# Editing a minibinder against a Thermococcus DUF835 protein

A tyrosine on a helix offers its broad ring at one side of this binding site. Beside it lies a patch of leucines and isoleucines, and several acidic residues sit farther along. The target is a DUF835 domain-containing protein from Thermococcus, and the binder is a 63-residue design with three helices.

Target sequence: MMFPKLAKSWRAKKNVDEKGTRIISPMELGDVILSVSKLFPVLFVGRIPPKALFSYLRVPAGKVKPLWLTTVETQSPYAINPRHLYKLGAIIEREVKANGSQVIVDGIEYLIIENGLEPTLKFLGQVKDVTALHGSSLYVVASDALSEKEVVPIRRVLGLP

Starting binder: PKFSYEEAIEIAKEFAKSGNGDGEEIFERAQEIFKNREANFSFFILFLHLFLSFKIRRKRRRQ

A model of the two together, with the target as the first chain:
């Protein structure tokens, strides 16, 4: 069975801009979490449940904070409804401003399913602006669930060619 | 030995076919899959990313 392939624009040669925005592959995601969290607080926005994320994680307590995108009713203090993009953006800005957190966004395809492409692009642009303003970095995880017509505008809002 | 991207996607596909893997069940089933293999944080995170991405791809194909 053939692997799903990343859209061409995800694999473009230039995936880093001068303001610290990067596109990373899923294969390097875990290594990026580990290496960045040794130096900076990490805010991990994604679908991976916090208990699973913390499995095998060997960094000081509190260095990695999940923002768990889920609609499941839960007592978890990490859970954020993916349709509440304003709330998600506000939490990201607060964390970046207060702690210098580096932001990793995984699951853009889920945000698109829940909100549509244009609100997701606006959200990504806002996160990029917040991290640039406060001198932190934004890592966006490539997704093989997106088409080229979705990935091209994502690259554009991230300031990548 | 390291897991390849190809091995991770095949394991994730089998995982998605074999049950209703939501929330806590994902974690428990993943631990069972990896108990007899050397797995590190990086591979575990890759596996979970691929599994969750695969479920979205299935939803999008049906739409």
């Amino acid at each position: 069975m053939m692997f799903p392939k990343l859209a061409k624009s995800w694999r473009a040669k230039k995936n880093v801009d001068e303001k610290g925005t990067r596109i990373i592959s899923p294969m390097e995601l875990g290594d990026v979490i580990l290496s960045v969290s040794k130096l900076f607080p990490v805010l991990f926005v994604g679908r991976i449940p916090p208990k699973a994320l913390f499995s095998y994680l060997r960094v000081p307590a509190g260095k990695v904070k999940p923002l768990w995108l889920t609609t499941v009713e839960t007592q978890s203090p990490y859970a954020i409804n993916p349709r509440h993009l304003y709330k998600l953006g506000a939490i990201i800005e607060r964390e970046v401003k207060a702690n210098g957190s580096q932001v990793i966004v995984d699951g853009i395809e889920y945000l698109i399913i829940e909100n549509g492409l244009e609100p997701t692009l606006k959200f990504l642009g806002q996160v990029k602006d917040v991290t640039a303003l406060h001198g932190s970095s934004l890592y966006v995880v490539a997704s093989d669930a997106l088409s080229e017509k979705e990935v091209v505008p994502i690259r554009r809002v991230l300031g990548l060619p | 030995p390291k897991f390849s991207y190809e091995e991770a996607i095949e394991i994730a596909k089998e995982f998605a076919k074999s049950g209703n893997g939501d929330g806590e069940e994902i974690f428990e089933r993943a631990q069972e899959i990896f108990k007899n293999r050397e797995a590190n944080f990086s591979f575990f995170i890759l596996f979970l990313h691929l599994f969750l991405s695969f479920k979205i791809r299935r939803k999008r194909r049906r739409q």

All structures and outcomes here come from computation, and none has been confirmed by experiment. Each step edits the best design so far and is compared with it. Edited residues always belong to the binder.

Step 1. What does L48Y do in helix 3, where the leucine rests against target I48? Prediction: the modelled interface improves, and the edit is carried forward. The tyrosine keeps that contact and also reaches target A52 and L57, so its larger ring probably covers more of the hydrophobic patch.

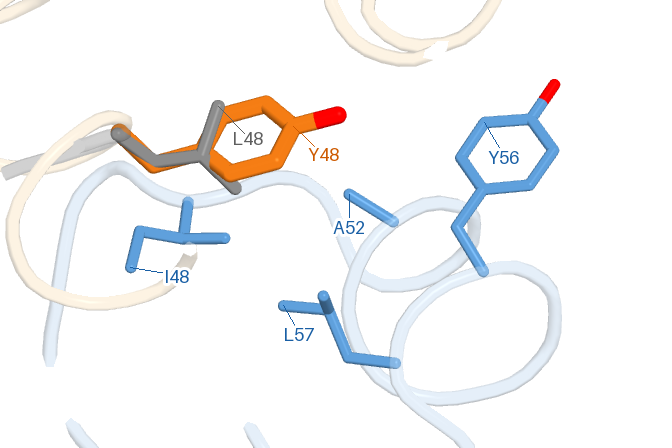
L48Y beside target I48, A52, Y56 and L57, with the old side chain gray, the new one orange and target residues blue. Only one of the repeated predictions is pictured each time, with dashes for its possible hydrogen bonds; only those that persist from model to model count as bonds in the text.

Step 2. How does S42K+L52F fare? In helix 3, S42 touches target G30 and hydrogen-bonds to D31, while L52 contacts target R47 and I48, with a backbone hydrogen bond to R47. Prediction: the pair is expected to give a stronger binder, and both edits stay. K42 forms a salt bridge with target D31, and F52 lies against target R47. Either the charge pairing or the ring meeting arginine could be responsible.

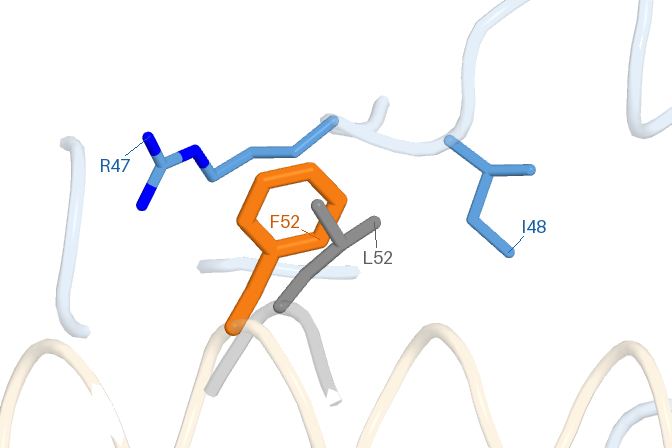
L52F with target R47 and I48.

Step 3. What follows from F44V+L46D in helix 3, where F44 meets target A52 and Y56, and L46 meets target P26? Prediction: the modelled interface deteriorates sharply. V44 keeps only target Y56, and D46 just grazes target P26 and M27. Losing a ring and placing a charge beside nonpolar residues may both be costly.

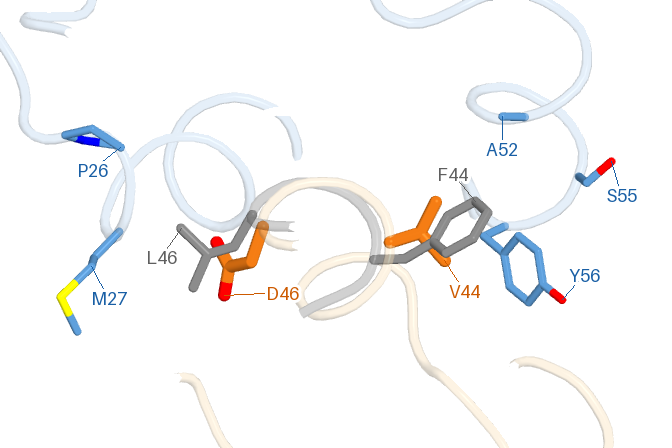
F44V+L46D with target P26, M27, A52 and Y56.

Step 4. What about Y5E+L46A? Y5 in helix 1 lies against target F3 and M27, and L46 against target P26. Prediction: the computed effect is strongly negative. Both new side chains touch only target M27, and binder I9 loses target F3 and P4. Reduced hydrophobic coverage is a likely cause, though the blame cannot be divided.

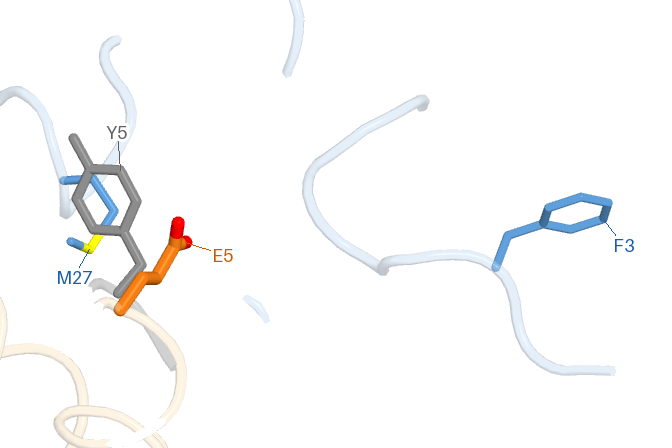
Y5E with target F3 and M27.

Step 5. How does the design respond to F54N, at a helix 3 position that only brushes target D144? Prediction: the edit is modelled as harmful. N54 finds no steady partner, and the contacts do not explain the decline. Asparagine's low preference for helices might play a part.

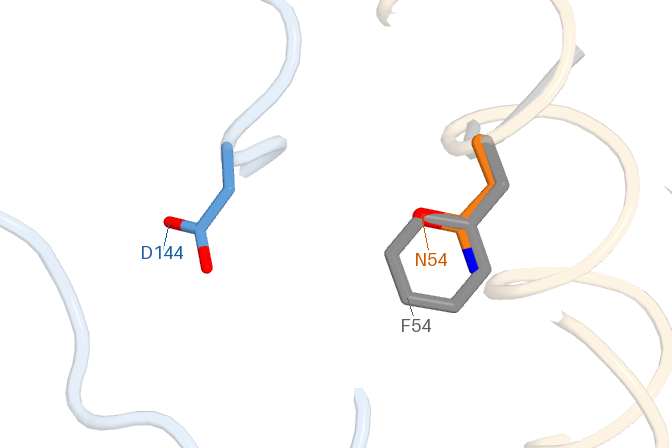
F54N near target D144.

Step 6. What happens with L46Q+L50Y in helix 3, where L46 sits on target P26 and L50 skims target P4? Prediction: a weaker binder is expected. Y50 contacts target P4 and P26, while Q46 shifts to target M27 and hydrogen-bonds to its backbone. Binder I45 loses target I48, so the new contacts may not repay the disturbed packing.

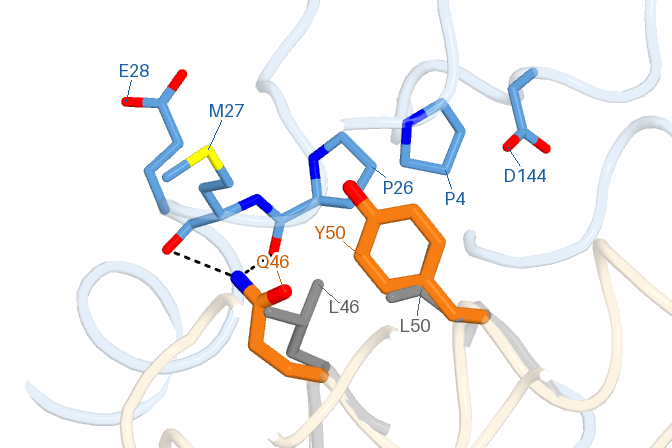
L46Q+L50Y with target P4, P26 and M27.

Step 7. And L46I alone, which swaps the leucine on target P26 for its isomer? Prediction: the modelled interface deteriorates greatly. I46 touches target M27 instead of P26, and binder I9 loses target P4. Every replacement tried here loosens this position's hold on target P26, suggesting that leucine's shape matters beyond its hydrophobicity.

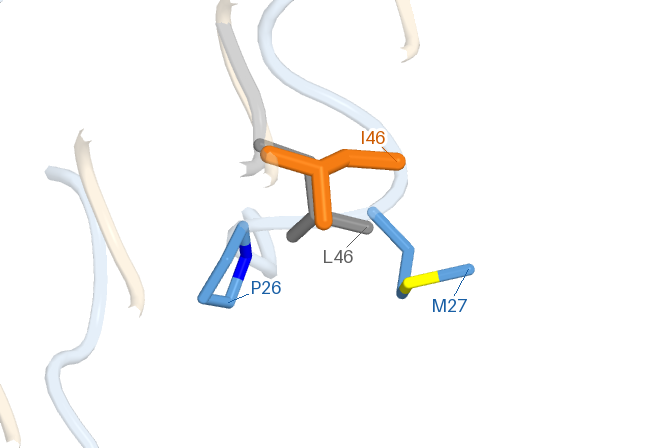
L46I with target P26 and M27.

Step 8. What does E24D do in helix 2, where the glutamate now lies against target P49 and W68? Prediction: the computed effect is negative. Aspartate keeps the charge but hardly reaches either residue, probably because it is one methylene shorter.

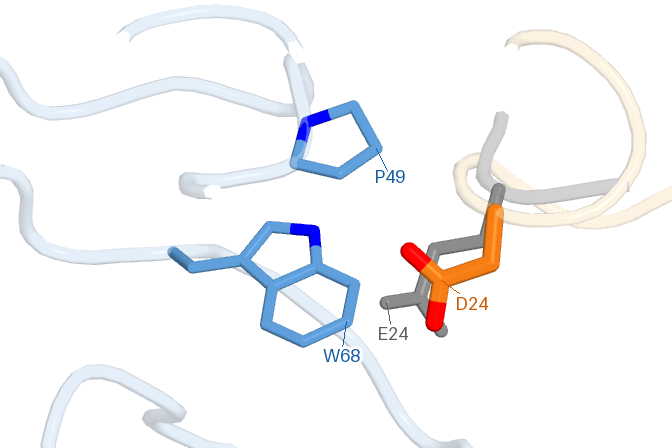
E24D with target P49 and W68.

Step 9. What if E24K reverses the charge beside target P49 and W68? Prediction: this is expected to be a weaker binder. K24 makes no lasting target contact, and binder I45 loses target I48. With step 8, this suggests that the position needs both glutamate's reach and its acidic end.

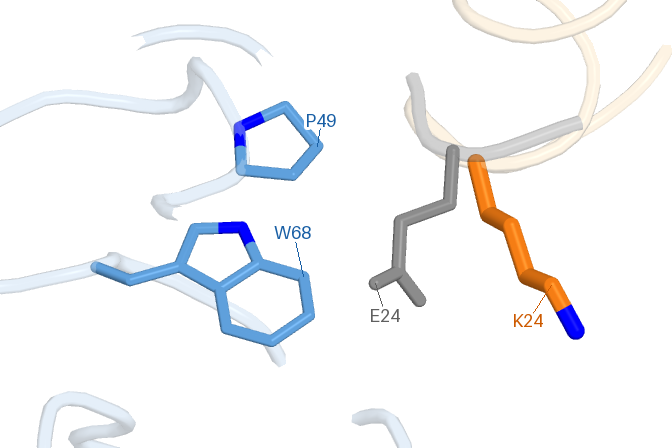
E24K with target P49 and W68.

Step 10. How does N40F+R60L play out in helix 3? N40 has no steady target contact, while R60 hydrogen-bonds to the backbone of target A145 and forms a salt bridge with target E150. Prediction: the pair is modelled as very harmful. The binder cannot be placed reliably, so no new contacts can be read. Leucine cannot make arginine's polar links, which may matter, but N40F could also contribute.

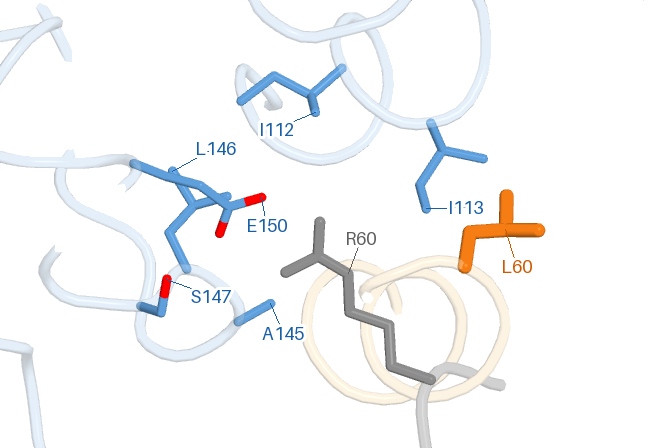
R60L laid onto the earlier design's pose, with target I113, A145 and E150.

Step 11. What comes of D22N+I45L? Loop residue D22 grazes target V72, and I45 in helix 3 nestles against target L29, G30 and I48. Prediction: the modelled interface deteriorates. N22 still grazes target V72, whereas L45 retains only target L29. Altered branching at position 45 is the likelier cause, although it is not tested alone.

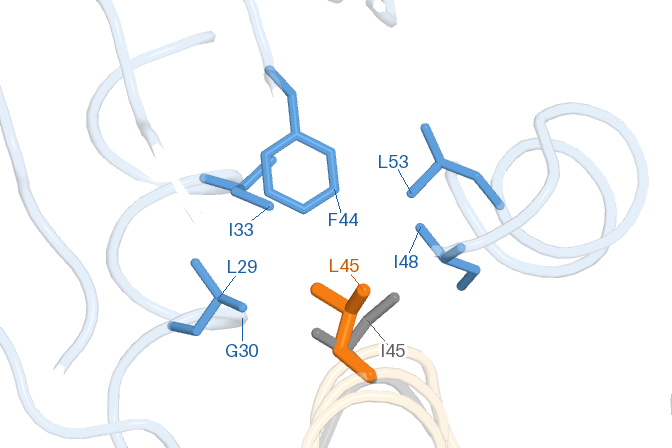
I45L with target L29, G30, I33 and I48.

Step 12. What is the effect of I9F+F27S? I9 in helix 1 contacts target F3 and P4, and F27 in helix 2 covers target K51, A52 and S55. Prediction: binding is expected to weaken. Neither new residue holds a steady target contact. F9 may be too bulky for its place, and S27 too small to replace a ring.

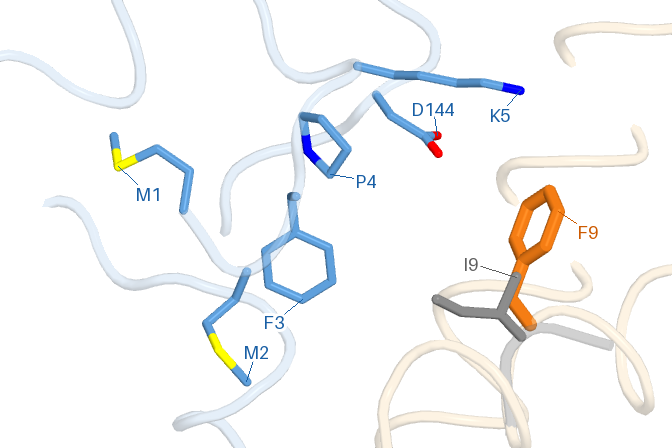
I9F with target M1, M2, F3 and P4.

Step 13. What does a methyl group change in G23A, where the loop glycine scarcely meets target P49? Prediction: the edit is computed to be harmful. A23 now rests on target P49, but binder E24 loses both P49 and W68 of the target. The methyl may displace its neighbour or reshape the loop.

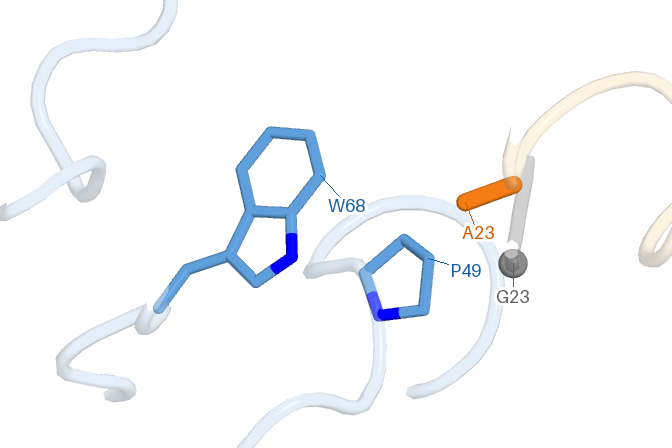
G23A with target P49 and W68.

Step 14. How about F34Y+F44M? Loop residue F34 lightly touches target Y56, and binder F44 sits against target A52 and Y56. Prediction: the modelled effect is negative. Y34 has no steady partner, and M44 keeps only target Y56. Like valine earlier, methionine misses target A52, hinting that a ring spans this surface better, though neither is tested alone.

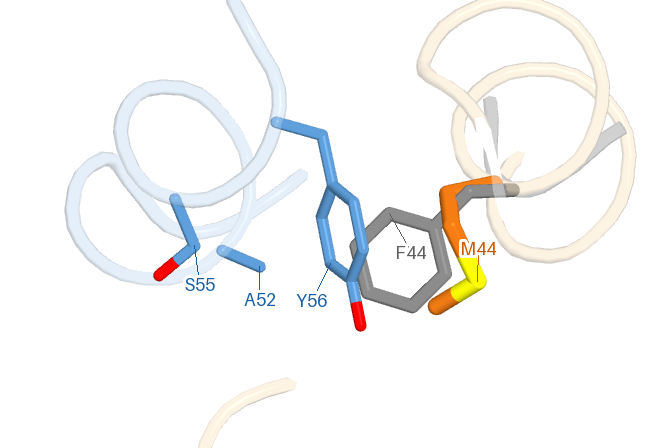
F44M with target A52, S55 and Y56.

Step 15. What does R60G do by itself, replacing the arginine linked to target A145 and E150? Prediction: the modelled interface deteriorates. Both links vanish, and binder Y5 and I9 lose their contacts near the target's N-terminus. As in step 10, the missing polar links offer a plausible reason, and glycine may also loosen the helix.

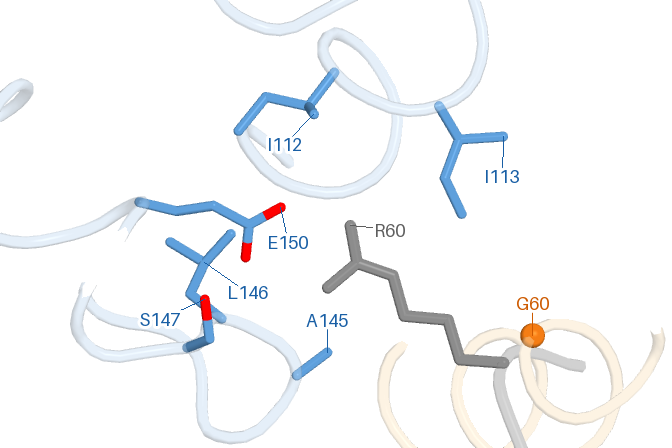
R60G with target I113, A145 and E150.

Step 16. Where does R37P+R57K lead? R37, at the start of helix 3, has no steady target contact, while R57 touches target D144 and A145 and forms a salt bridge with D144. Prediction: the pair is modelled as helpful, and both edits are carried forward. K57 preserves arginine's contacts. P37 and binder F34 settle against target Y56, and binder Y5 gains a hydrogen bond to the backbone of target M27. Proline often suits a helix's first turn and may organize the preceding loop, but the credit belongs to the pair.

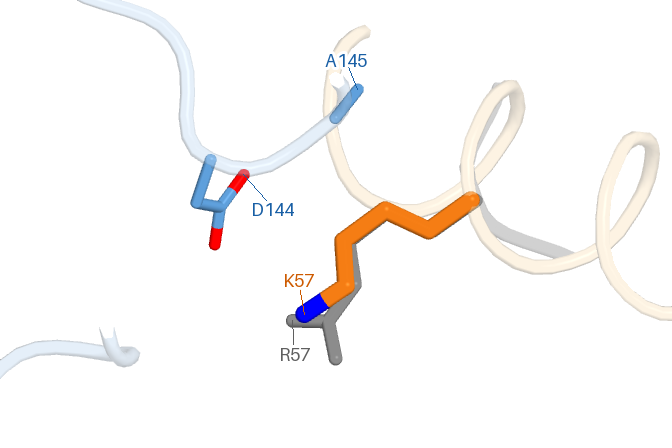
R57K with target D144 and A145.

Step 17. What results from E6A+F34A? E6 in helix 1 brushes target M1, and F34 now lies against target Y56, with a backbone hydrogen bond to it. Prediction: a much weaker binder is expected. Its placement on the target is too uncertain to describe contacts. Removing the ring beside target Y56 could explain this, though E6A cannot be excluded.

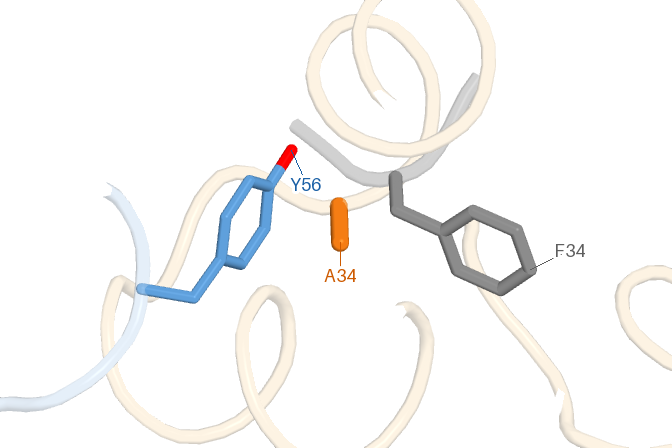
F34A laid onto the earlier design's pose, with target Y56.

Step 18. How does Y48V compare, given that the tyrosine now spans target I48, P49 and A52? Prediction: the computed effect is large and negative. Valine reaches only target I48, and binder E24 loses target P49 and W68. Leucine likewise reached only target I48, so tyrosine's breadth appears to be its advantage.

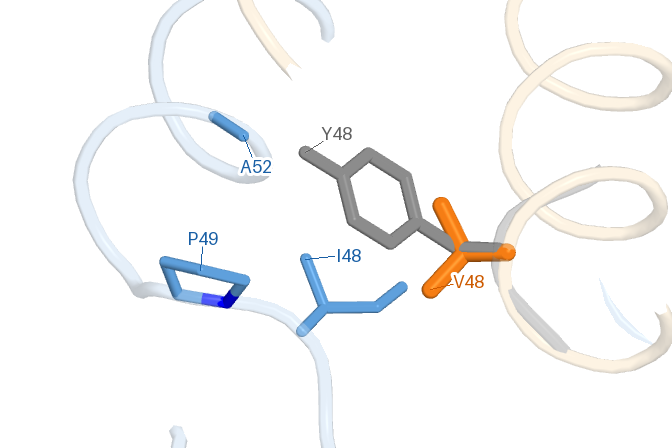
Y48V with target I48, P49 and A52.

Step 19. What do the loop edits D22L+F34L bring, with D22 grazing target V72 and F34 resting on target Y56? Prediction: the modelled interface deteriorates severely. Neither leucine holds a target contact, and binder Y5 loses target M27, although binder K42 regains a salt bridge with target D31. Lost packing on target Y56 may be responsible, but position 34 is never edited alone.

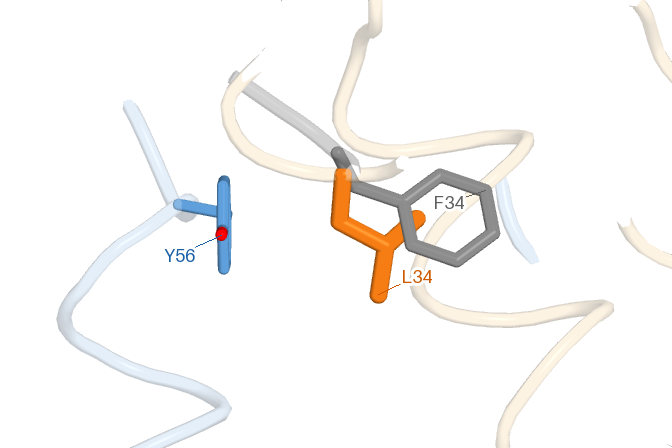
F34L with target Y56.

The best design overall comes from step 16 and carries R37P+S42K+L48Y+L52F+R57K. Its interface is modelled with confidence, and it is predicted to be a much stronger binder than the starting design.

Final binder: PKFSYEEAIEIAKEFAKSGNGDGEEIFERAQEIFKNPEANFKFFILFYHLFFSFKIKRKRRRQ

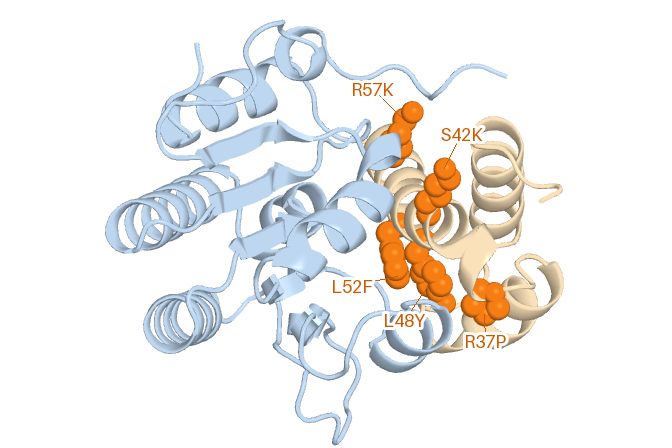
The final complex, with the target pale blue, the binder pale orange and side chains that differ from the start as orange spheres.

So what does this target want? The predictions favor a closely fitted hydrophobic face on helix 3. Binder F41, never edited, spreads across target residues including I33, L34, L53 and Y56. Single edits support tyrosine at binder position 48, over target I48, P49 and A52, and leucine at 46, against target P26. Paired edits point less firmly to phenylalanine at 44 and isoleucine at 45.

Farther along that helix, the favored design meets the target's acidic residues with polar and basic side chains. Binder H49 and S53, also unedited, hydrogen-bond to target D106 and D144 respectively, while binder K57 and R60 form salt bridges with target D144 and E150. Around the edges, the predictions favor binder G23 and E24 near target P49 and W68. More tentatively, they favor binder F34 and P37 beside target Y56, along with the packing of binder Y5, I9 and F27.

The changes to avoid, by these predictions, are shrinking the aromatic residues that cover the target, removing the arginine at 60 and putting asparagine at 54. Even similar side chains deserve caution: isoleucine for leucine at 46 and aspartate for glutamate at 24 both keep the chemistry but lose the modelled fit.